Substitutions in an antibody Fv against a Lachnospiraceae HPr domain-containing protein

Target, the HPr domain-containing protein: MGVKVLLDSVEKVRDFIDITRSAPYDIDLISGRNTYLDAKSLLGVLSCDCRKPLLLDVHAELEERAEFMSRIEKYVVA

Starting Fv, with heavy chain (HC) and light chain (LC) each numbered sequentially: VH: QVQLQQSGAELMKPGASVKISCKATGYTFTNYKMAWVKQRPGHGLEWIGEIYPRKGYSNYNEKFKGKATFTADTSSNTAYMQLSSLTSEDSAVYYCARRGRSSSALDYWGQGTTLTVSS VL: DIQMTQTTSSLSASLGDRVTISCRASQDVYYSLNWYQQKPDGTVKLLIYYAKDLQSGVPSRFSGSGSGTDYSLTISNLEQEDIATYFCQQTELIPRTFGGGTKLEIK

Predicted starting complex, target first:
């Protein structure tokens, strides 16, 4: 089971996107309806139901994944 | 060096189906999404959608849902696009293009496959 | 869908000229804007990504600028091999739409 993030404000989404856009790998978000979103897309993320946690899918190897997870730790809820 | 080699030109009749291939070399095929783009004569470029070979999932332009189907064969490093129920509106050049991982830009393109649909 | 507009469909310029090609989005695309070159033989190359970043191997006479809804590609010191059609593309939303293209000719 993957990591979930809560991005329940525009400020959180913008800050999150600043982190994801710097990553050299793909990052996707999945809603409870199995909707796949590009986590680097500000408008894409803002268009989803951000009051609910989103499943994070980081397409990276263990060390890069761990570094990314440390940068987004404050958004993690489950 | 990254190279995308597409299958050759196709001449088809209305109502048929066609499958266009895109063989990737020079990089790890499963690490990159592959996009498909349509260009009709005198028209610009249309993004059809993309496939992620490692996960096997696809995102389609809504306009092409039901028309285009993407698959990928990771043993041969080849992406495929099938177009069904062909009409004259499907006559175009079709490109595969690799989507960069750090950006959504299409950083390497195939040579294009010309499809002609005529009765 | 985000509509991408290149109002100039065809453009003629002389060797050595500085040429600017415009691209307008129907809404803010937050620098998620790419530029492509399509040669007359159909070959397509990425020139610029994230509005301003030059793709590896692309001559420095190509540059990108803009923000919000308005973006531009500039070609300085125009050369014969720059005969091509130039397309912008937004990647902020699916479908990742292209502009209609600007055909550049050398007179």
């Amino acid at each position: 089971m993957g990591v979930k993030v809560l991005l329940d404000s525009v400020e959180k989404v913008r800050d999150f996107i600043d982190i994801t856009r710097s990553a050299p790998y793909d990052i996707d978000l999945i809603s409870g309806r199995n909707t796949y979103l590009d986590a680097k897309s500000l408008l894409g993320v803002l268009s989803c139901d951000c009051r609910k946690p989103l499943l994070l899918d980081v397409h990276a190897e263990l060390e890069e994944r761990a570094e990314f997870m440390s940068r987004i730790e404050k958004y993690v809820v489950a | 060096q990254v190279q995308l080699q597409q299958s050759g030109a196709e001449l088809m009749k209305p109502g048929a189906s066609v499958k266009i291939s895109c063989k990737a070399t020079g990089y790890t095929f499963t690490n990159y999404k592959m996009a498909w783009v349509k260009q009709r004569p005198g028209h610009g470029l249309e993004w059809i959608g993309e496939i992620y070979p490692r996960k096997g999932y696809s995102n389609y332009n809504e306009k092409f849902k039901g028309k285009a189907t993407f698959t990928a064969d990771t043993s041969s490093n080849t992406a495929y696009m099938q177009l069904s129920s062909l009409t004259s509106e499907d006559s175009a050049v079709y490109y595969c293009a690799r989507r960069g991982r750090s950006s959504s830009a299409l950083d390497y393109w195939g040579q294009g496959t010309t499809l002609t649909v005529s009765s | 869908d985000i509509q991408m507009t290149q109002t100039t469909s065809s453009l003629s310029a002389s060797l050595g000229d500085r040429v600017t090609i415009s691209c307008r989005a129907s809404q803010d695309v937050y620098y998620s804007l790419n530029w492509y070159q399509q040669k007359p033989d159909g070959t397509v190359k990425l020139l610029i990504y994230y509005a301003k970043d030059l793709q590896s191997g692309v001559p420095s006479r190509f540059s990108g600028s803009g923000s919000g809804t308005d973006y531009s590609l500039t070609i300085s010191n125009l050369e014969q091999e720059d005969i091509a059609t130039y397309f912008c593309q937004q990647t902020e939303l699916i479908p990742r739409t292209f502009g209609g293209g600007t055909k550049l000719e050398i007179k």

All structures and binding effects described here came from computation, not from measurement.

Variant 1. HC Y52M and S104T were combined with LC S32G and E92I. HC Tyr52 had hydrogen-bonded to target His59, and HC Ser104 had grazed target Asp38. LC Ser32 and Glu92 had both engaged target Arg21, with Glu92 also bonding to Ser41 and the Leu42 and Leu43 backbone. The predicted effect was strongly negative. No reliable complex emerged, possibly because isoleucine could not replace the polar bonds of LC Glu92, though no substitution was isolated.

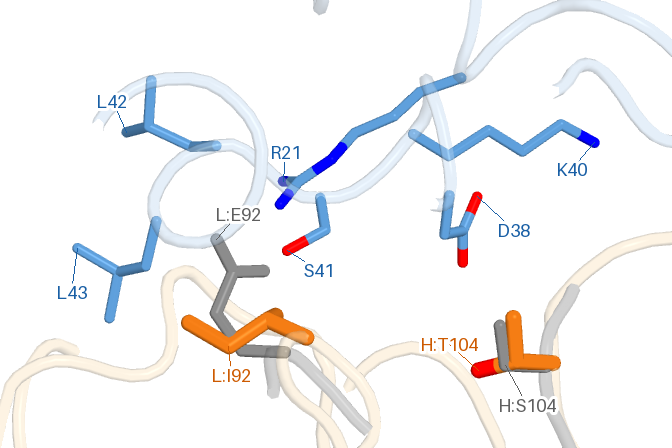
LC E92I and HC S104T laid onto the reference pose near target Arg21, Asp38 and Ser41, with old side chains gray, new ones orange and target residues blue. The close-ups each come from a single predicted structure, whose polar contacts are dashed; the text goes by what most predictions agree on, which may be fewer bonds.

Variant 2. LC Y30F altered a CDR-L1 tyrosine that had packed against target Leu42 and Leu43 and hydrogen-bonded through its backbone to Arg21. This variant ranked higher and became the reference. Phenylalanine kept the same contacts, so the hydroxyl was apparently dispensable, and a wholly nonpolar ring may have suited the leucines better.

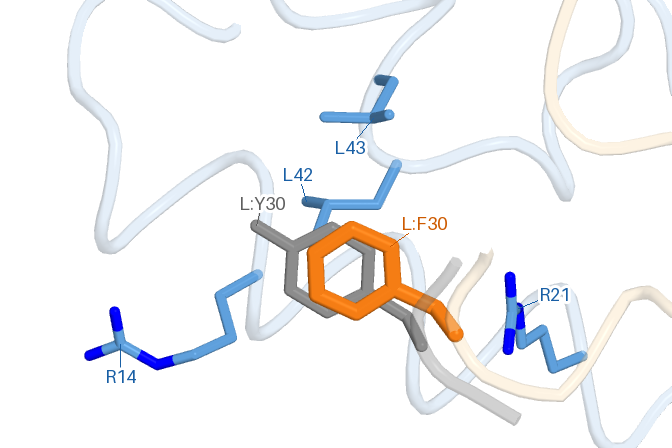
LC Y30F beside target Arg21, Leu42 and Leu43.

Variant 3. HC N59Y replaced a CDR-H2 asparagine that had rested against target Tyr36 and hydrogen-bonded to its backbone. The substitution was predicted to be harmful. Tyrosine kept the packing but lost the bond, and a new salt bridge from HC Arg101 to target Glu64 did not compensate. The short amide probably fitted that backbone better than a ring could.

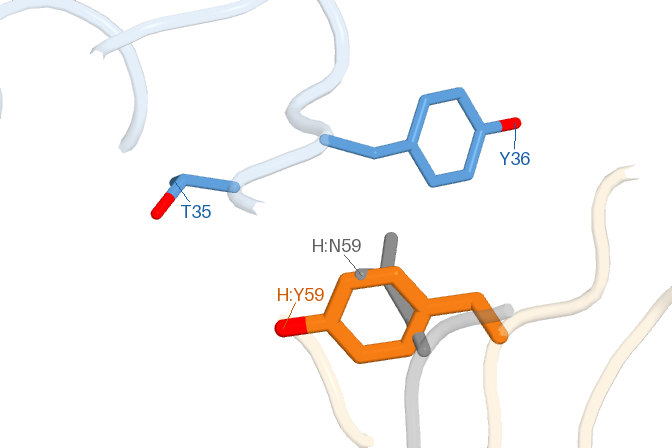
HC N59Y beside target Thr35 and Tyr36.

Variant 4. HC R54K, N59F, R99S and G100A came together. HC Arg99 had formed salt bridges with target Asp26 and Asp38, and HC Asn59 had bonded to Tyr36. HC Arg54 had only brushed target Asp57 and His59, and HC Gly100 had brushed Asp26. The combination ranked far lower, with no dependable pose. Removing both a charge facing acidic residues and the amide was a plausible cause.

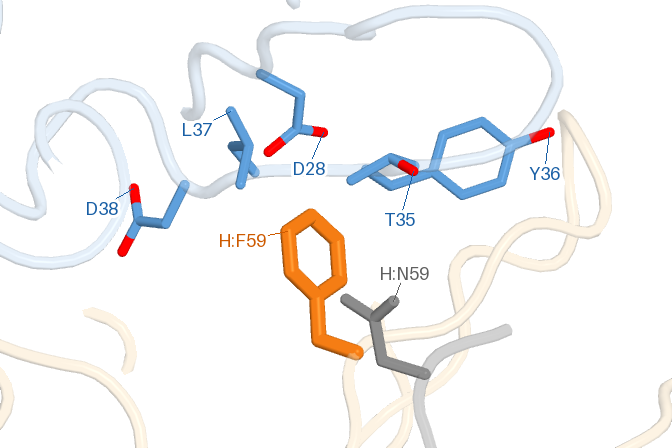
HC N59F near target Asp28, Tyr36 and Asp38.

Variant 5. HC E50M accompanied HC N59Y. Both original CDR-H2 residues had packed against target Tyr36 and hydrogen-bonded to it. The pair was computed to be unfavorable. HC Met50 made no stable contact, while HC Tyr59 stayed against target Tyr36 and bonded to Asp28 instead. Gains elsewhere, including a bond from HC Tyr57 to target Asp57, apparently did not repay the lost bonds to Tyr36.

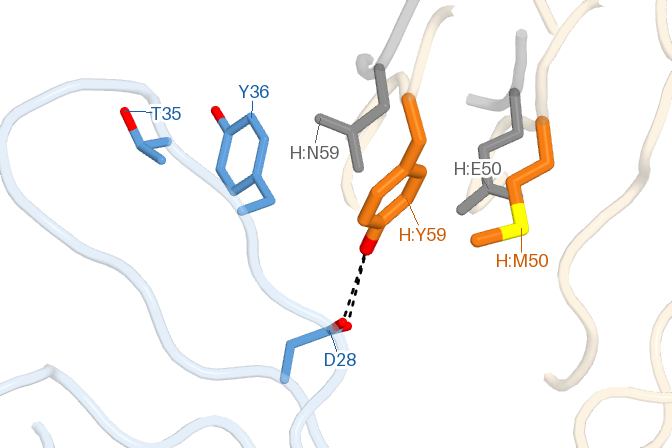
HC E50M and N59Y near target Asp28, Thr35 and Tyr36.

Variant 6. HC K55Y joined LC E92G, L93P and R96K. HC Lys55 had paired with target Asp57, and LC Glu92 had engaged Arg21 and Ser41 through Leu43. LC Leu93 had packed on target Leu43, while LC Arg96 had barely reached Asp38. By the score, the variant was greatly inferior. Its pose was uncertain, but it had given up salt bridges, and adjacent glycine and proline may have reshaped CDR-L3.

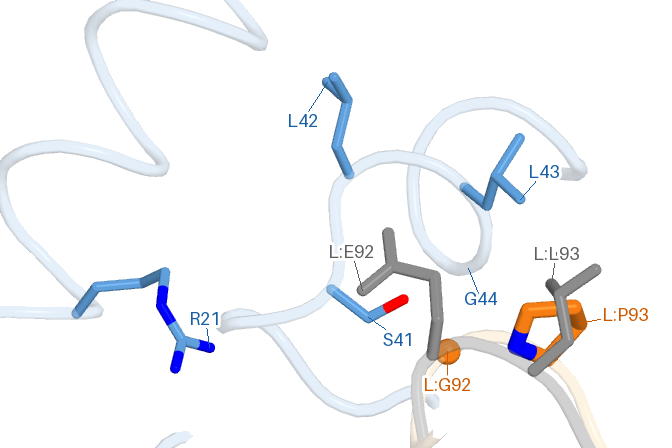
LC E92G and L93P near target Arg21, Ser41, Leu42 and Leu43.

Variant 7. LC L93Y alone changed the CDR-L3 leucine lying against target Leu43. It was predicted to be very harmful. No trustworthy pose was found, suggesting that this small hydrophobic site could not accommodate a long aromatic side chain with a polar tip.

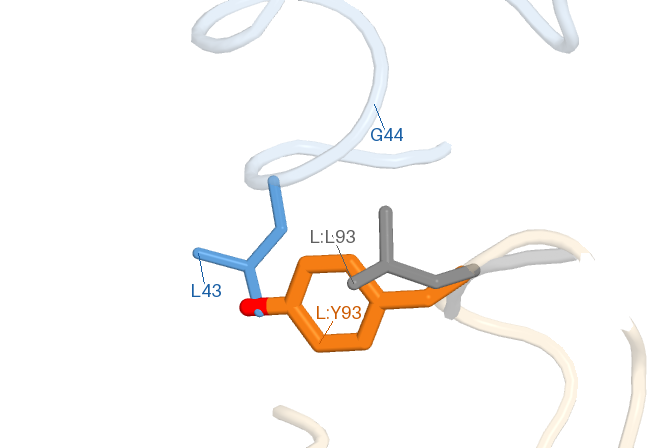
LC L93Y laid onto the reference pose beside target Leu43 and Gly44.

Variant 8. HC Y57A was paired with HC G100Q. The CDR-H2 tyrosine had packed on target Ile30, Asn34, Thr35 and Tyr36, whereas the CDR-H3 glycine had only skimmed Asp26. The predicted effect was positive, and both substitutions entered the reference. Alanine kept all that packing except with Ile30, and glutamine remained peripheral. HC Ser58 and Asn59 bonded to target Thr35 in this model, so CDR-H2 may have settled closer, but neither substitution could be credited separately.

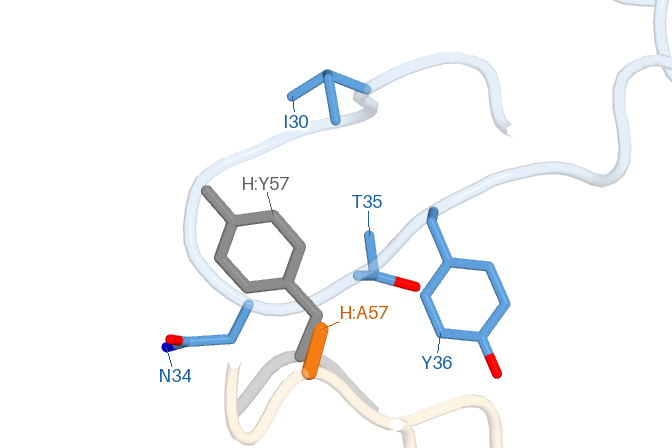
HC Y57A beside target Ile30, Asn34, Thr35 and Tyr36.

Variant 9. HC K55R exchanged the CDR-H2 lysine that had formed a salt bridge with target Asp57. It ranked lower. Arginine preserved the bridge, but HC Ser58 and Asn59 lost their hydrogen bonds to target Thr35. With these neighbors, the larger charged group may have shifted the loop.

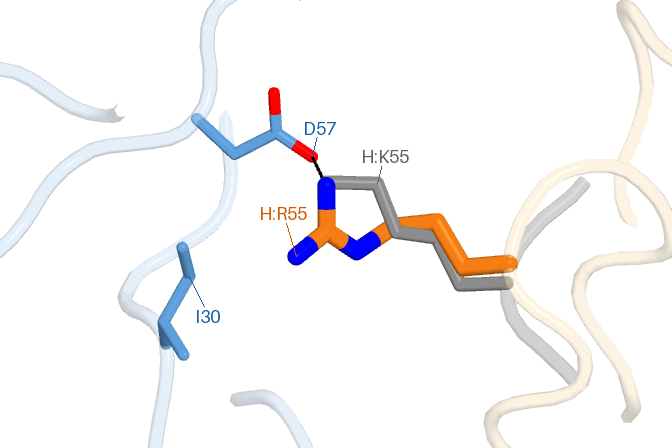
HC K55R near target Ile30 and Asp57.

Variant 10. HC I51V, R101I and S102G were made with LC L93N. HC Arg101 had packed on target Tyr25 and bonded to the backbones of Asp26 and His59, and HC Ser102 had contacted Pro24 and Lys40. LC Leu93 had covered target Leu43, while HC Ile51 had scarcely met Tyr36. The set was computed to be highly unfavorable. No credible complex remained, perhaps because CDR-H3 and a hydrophobic LC contact were disturbed together.

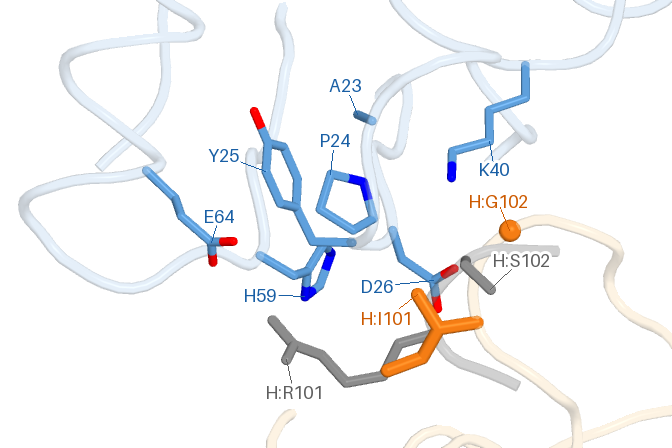
HC R101I and S102G near target Pro24, Tyr25, Asp26, Lys40 and His59.

Variant 11. HC S102A removed the hydroxyl from a CDR-H3 serine that had packed on target Pro24 and bonded through its backbone to Lys40. The variant was inferior by the score. Alanine retained both contacts, so local interactions did not explain the result, although the HC Ser58 and Asn59 bonds to target Thr35 disappeared.

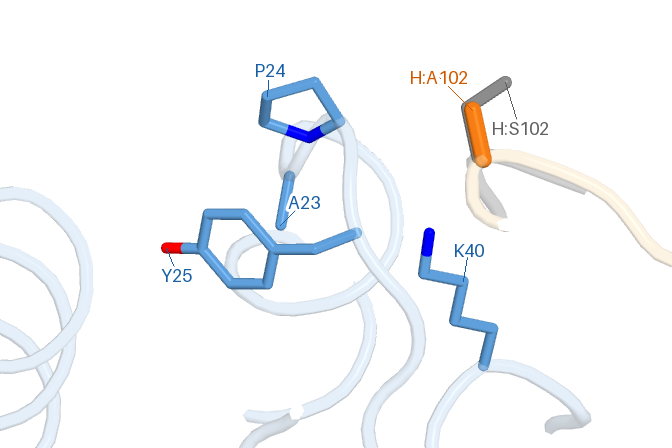
HC S102A beside target Pro24, Tyr25 and Lys40.

Variant 12. HC S58D and N59F altered neighbors in CDR-H2. The backbone of HC Ser58 had bonded to target Asn34 and Thr35, and HC Asn59 had bonded to Thr35 and Tyr36. The predicted effect was large and negative. The pose was unresolved, but phenylalanine could not have made the amide's hydrogen bonds, and aspartate added negative charge near an acidic surface.

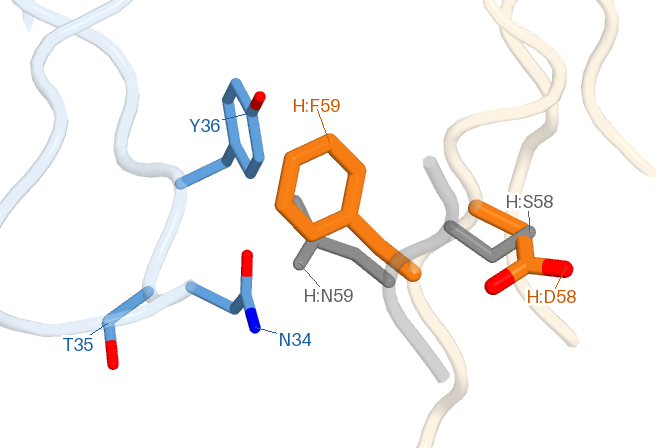
HC S58D and N59F near target Asn34, Thr35 and Tyr36.

Variant 13. HC S102T was combined with LC F30Y. The serine had contacted target Pro24 and Lys40, and the phenylalanine had contacted Arg21, Leu42 and Leu43. This pair ranked much lower. Tyrosine kept the ring's contacts, though it reversed the gain of variant 2. Threonine lost the bond to target Lys40, HC Arg101 left Tyr25, and HC Ser58 released Thr35, suggesting that the branched side chain had displaced CDR-H3.

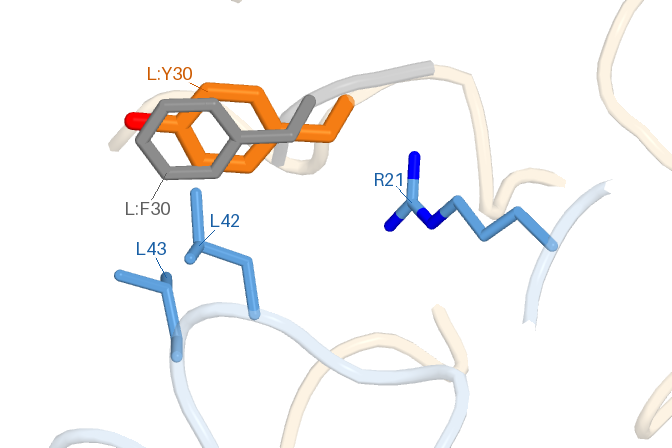
LC F30Y beside target Arg21, Leu42 and Leu43.

Variant 14. HC A57P came with HC R99L. The alanine had packed along target Asn34, Thr35 and Tyr36, and the arginine had paired with Asp38. Together they were predicted to be severely harmful. Proline retained only target Tyr36, leucine found no lasting partner, and HC Lys33 and Glu50 also lost contact with Tyr36. The missing charge, a distorted CDR-H2 or both could have been responsible.

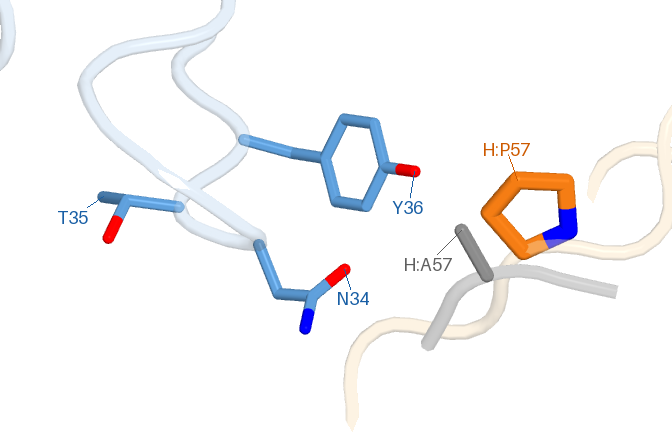
HC A57P beside target Asn34, Thr35 and Tyr36.

Variant 15. HC S104Y accompanied LC E92D. The serine had lightly touched target Asp38, while the glutamate had bridged to Arg21 and bonded to Ser41 and the Leu42 and Leu43 backbone. The variant was far inferior by the score and could not be placed reliably. Aspartate kept the charge but may have been too short to reach these partners, or tyrosine may have crowded the interface.

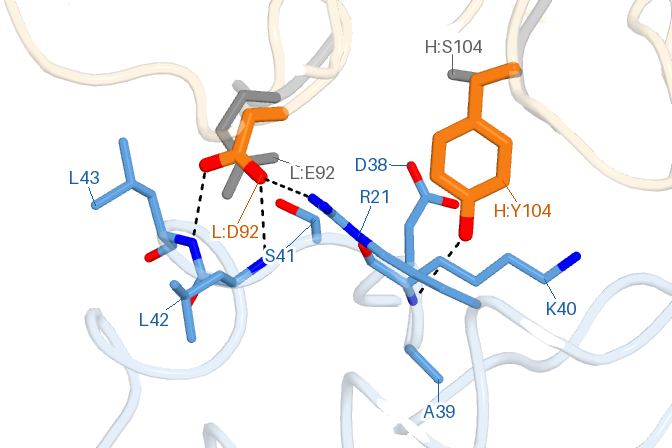
LC E92D and HC S104Y near target Arg21, Asp38, Ser41 and Leu43.

Variant 16. LC S32T and L93I were made together. The serine had hydrogen-bonded to target Arg21, and the leucine had packed against Leu43. The computed result was very unfavorable. Isoleucine still met Leu43, but threonine hardly reached Arg21. LC Glu92 lost a bond to target Ser41, and HC Ser58 and Asn59 lost theirs to Thr35. Branching close to the backbone may have upset a tight fit.

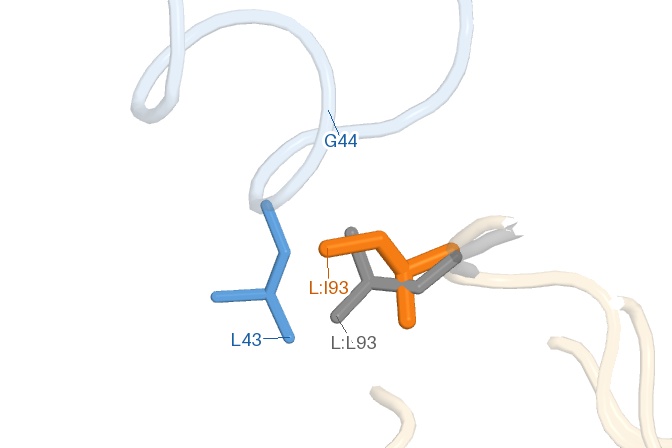
LC L93I beside target Leu43 and Gly44.

Variant 17. HC Y52D replaced a CDR-H2 tyrosine that had packed on target Tyr36 and His59 and hydrogen-bonded to the latter. It was predicted to be harmless, ranking about level, and the reference stayed. Aspartate still touched target Tyr36 but sat near the like-charged Asp28. HC Arg54 took over contact with target His59 and HC Lys33 gained a salt bridge to Asp26, which may have offset the cost.

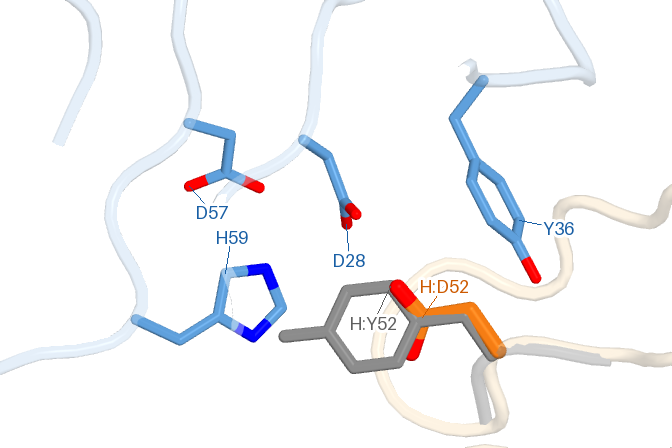
HC Y52D near target Asp28, Tyr36, Asp57 and His59.

Variant 18. HC Y52D, K55R, A57Y and S58I were combined in CDR-H2. The old HC Tyr52 had contacted target Tyr36 and His59, HC Lys55 had paired with Asp57, and HC Ala57 and Ser58 had lain along Asn34 and Thr35. The set ranked higher and became the reference. HC Arg55 kept the bridge to target Asp57 and also bonded to His59, while HC Tyr57 packed on Asp28, Tyr36 and Asp57 and bonded to Asp57. These gains apparently outweighed the lost bonds to Thr35, the marginal contact of HC Ile58 and the closeness of HC Asp52 to target Asp28. Since K55R alone had ranked lower and Y52D alone level, the benefit seemed to depend on context, perhaps on space freed at HC position 52.

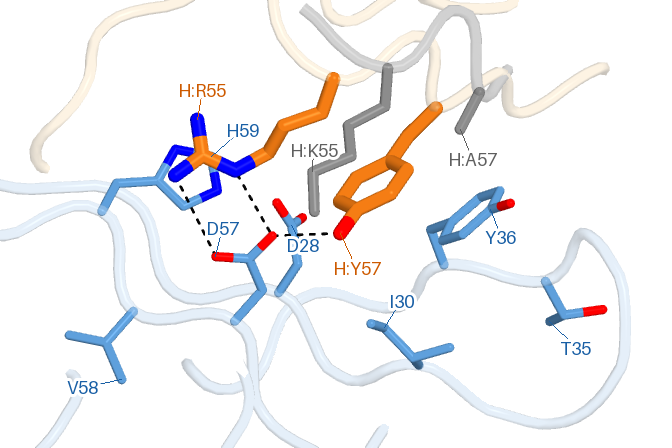
HC A57Y and K55R near target Asp28, Tyr36, Asp57 and His59.

Variant 18 was the best design overall, with a confidently modelled interface and a far higher rank than the start. It carried LC Y30F and HC Y52D, K55R, S58I and G100Q, with HC position 57 restored to tyrosine.

Final sequence: VH: QVQLQQSGAELMKPGASVKISCKATGYTFTNYKMAWVKQRPGHGLEWIGEIDPRRGYINYNEKFKGKATFTADTSSNTAYMQLSSLTSEDSAVYYCARRQRSSSALDYWGQGTTLTVSS VL: DIQMTQTTSSLSASLGDRVTISCRASQDVFYSLNWYQQKPDGTVKLLIYYAKDLQSGVPSRFSGSGSGTDYSLTISNLEQEDIATYFCQQTELIPRTFGGGTKLEIK

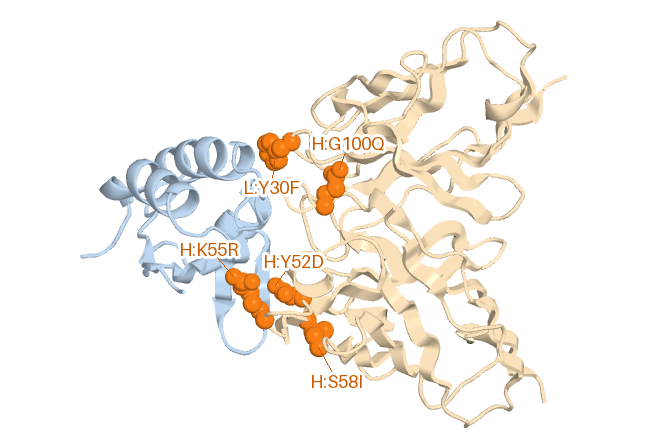
The final complex, with the target pale blue, the binder pale orange and side chains differing from the start as orange spheres.

On the LC, the predictions favored a closely fitted patch against target Arg21 and Ser41 through Leu43. LC Glu92 supplied charge and reach, LC Ser32 a small hydrogen-bonding partner for Arg21, and LC Phe30 and Leu93 nonpolar packing on the leucines. Every variant changing LC position 32, 92 or 93 ranked far lower, although only L93Y was examined alone.

On the HC, they favored positive side chains facing the target's acidic residues: HC Lys33 at Asp28, HC Arg99 at Asp26 or Asp38, and HC Lys55 or Arg55 at Asp57. The best model also placed HC Arg101 against target Tyr25 and the nearby backbone, HC Ser102 against Pro24 and Lys40, and the HC Asn59 amide at the Tyr36 backbone. HC positions 52, 55, 57 and 58 offered room for change, best judged as a group. The predictions argued against aromatic rings at HC 59 or LC 93, against replacing HC Ser102, and against assuming that a similar side chain would be a safe exchange.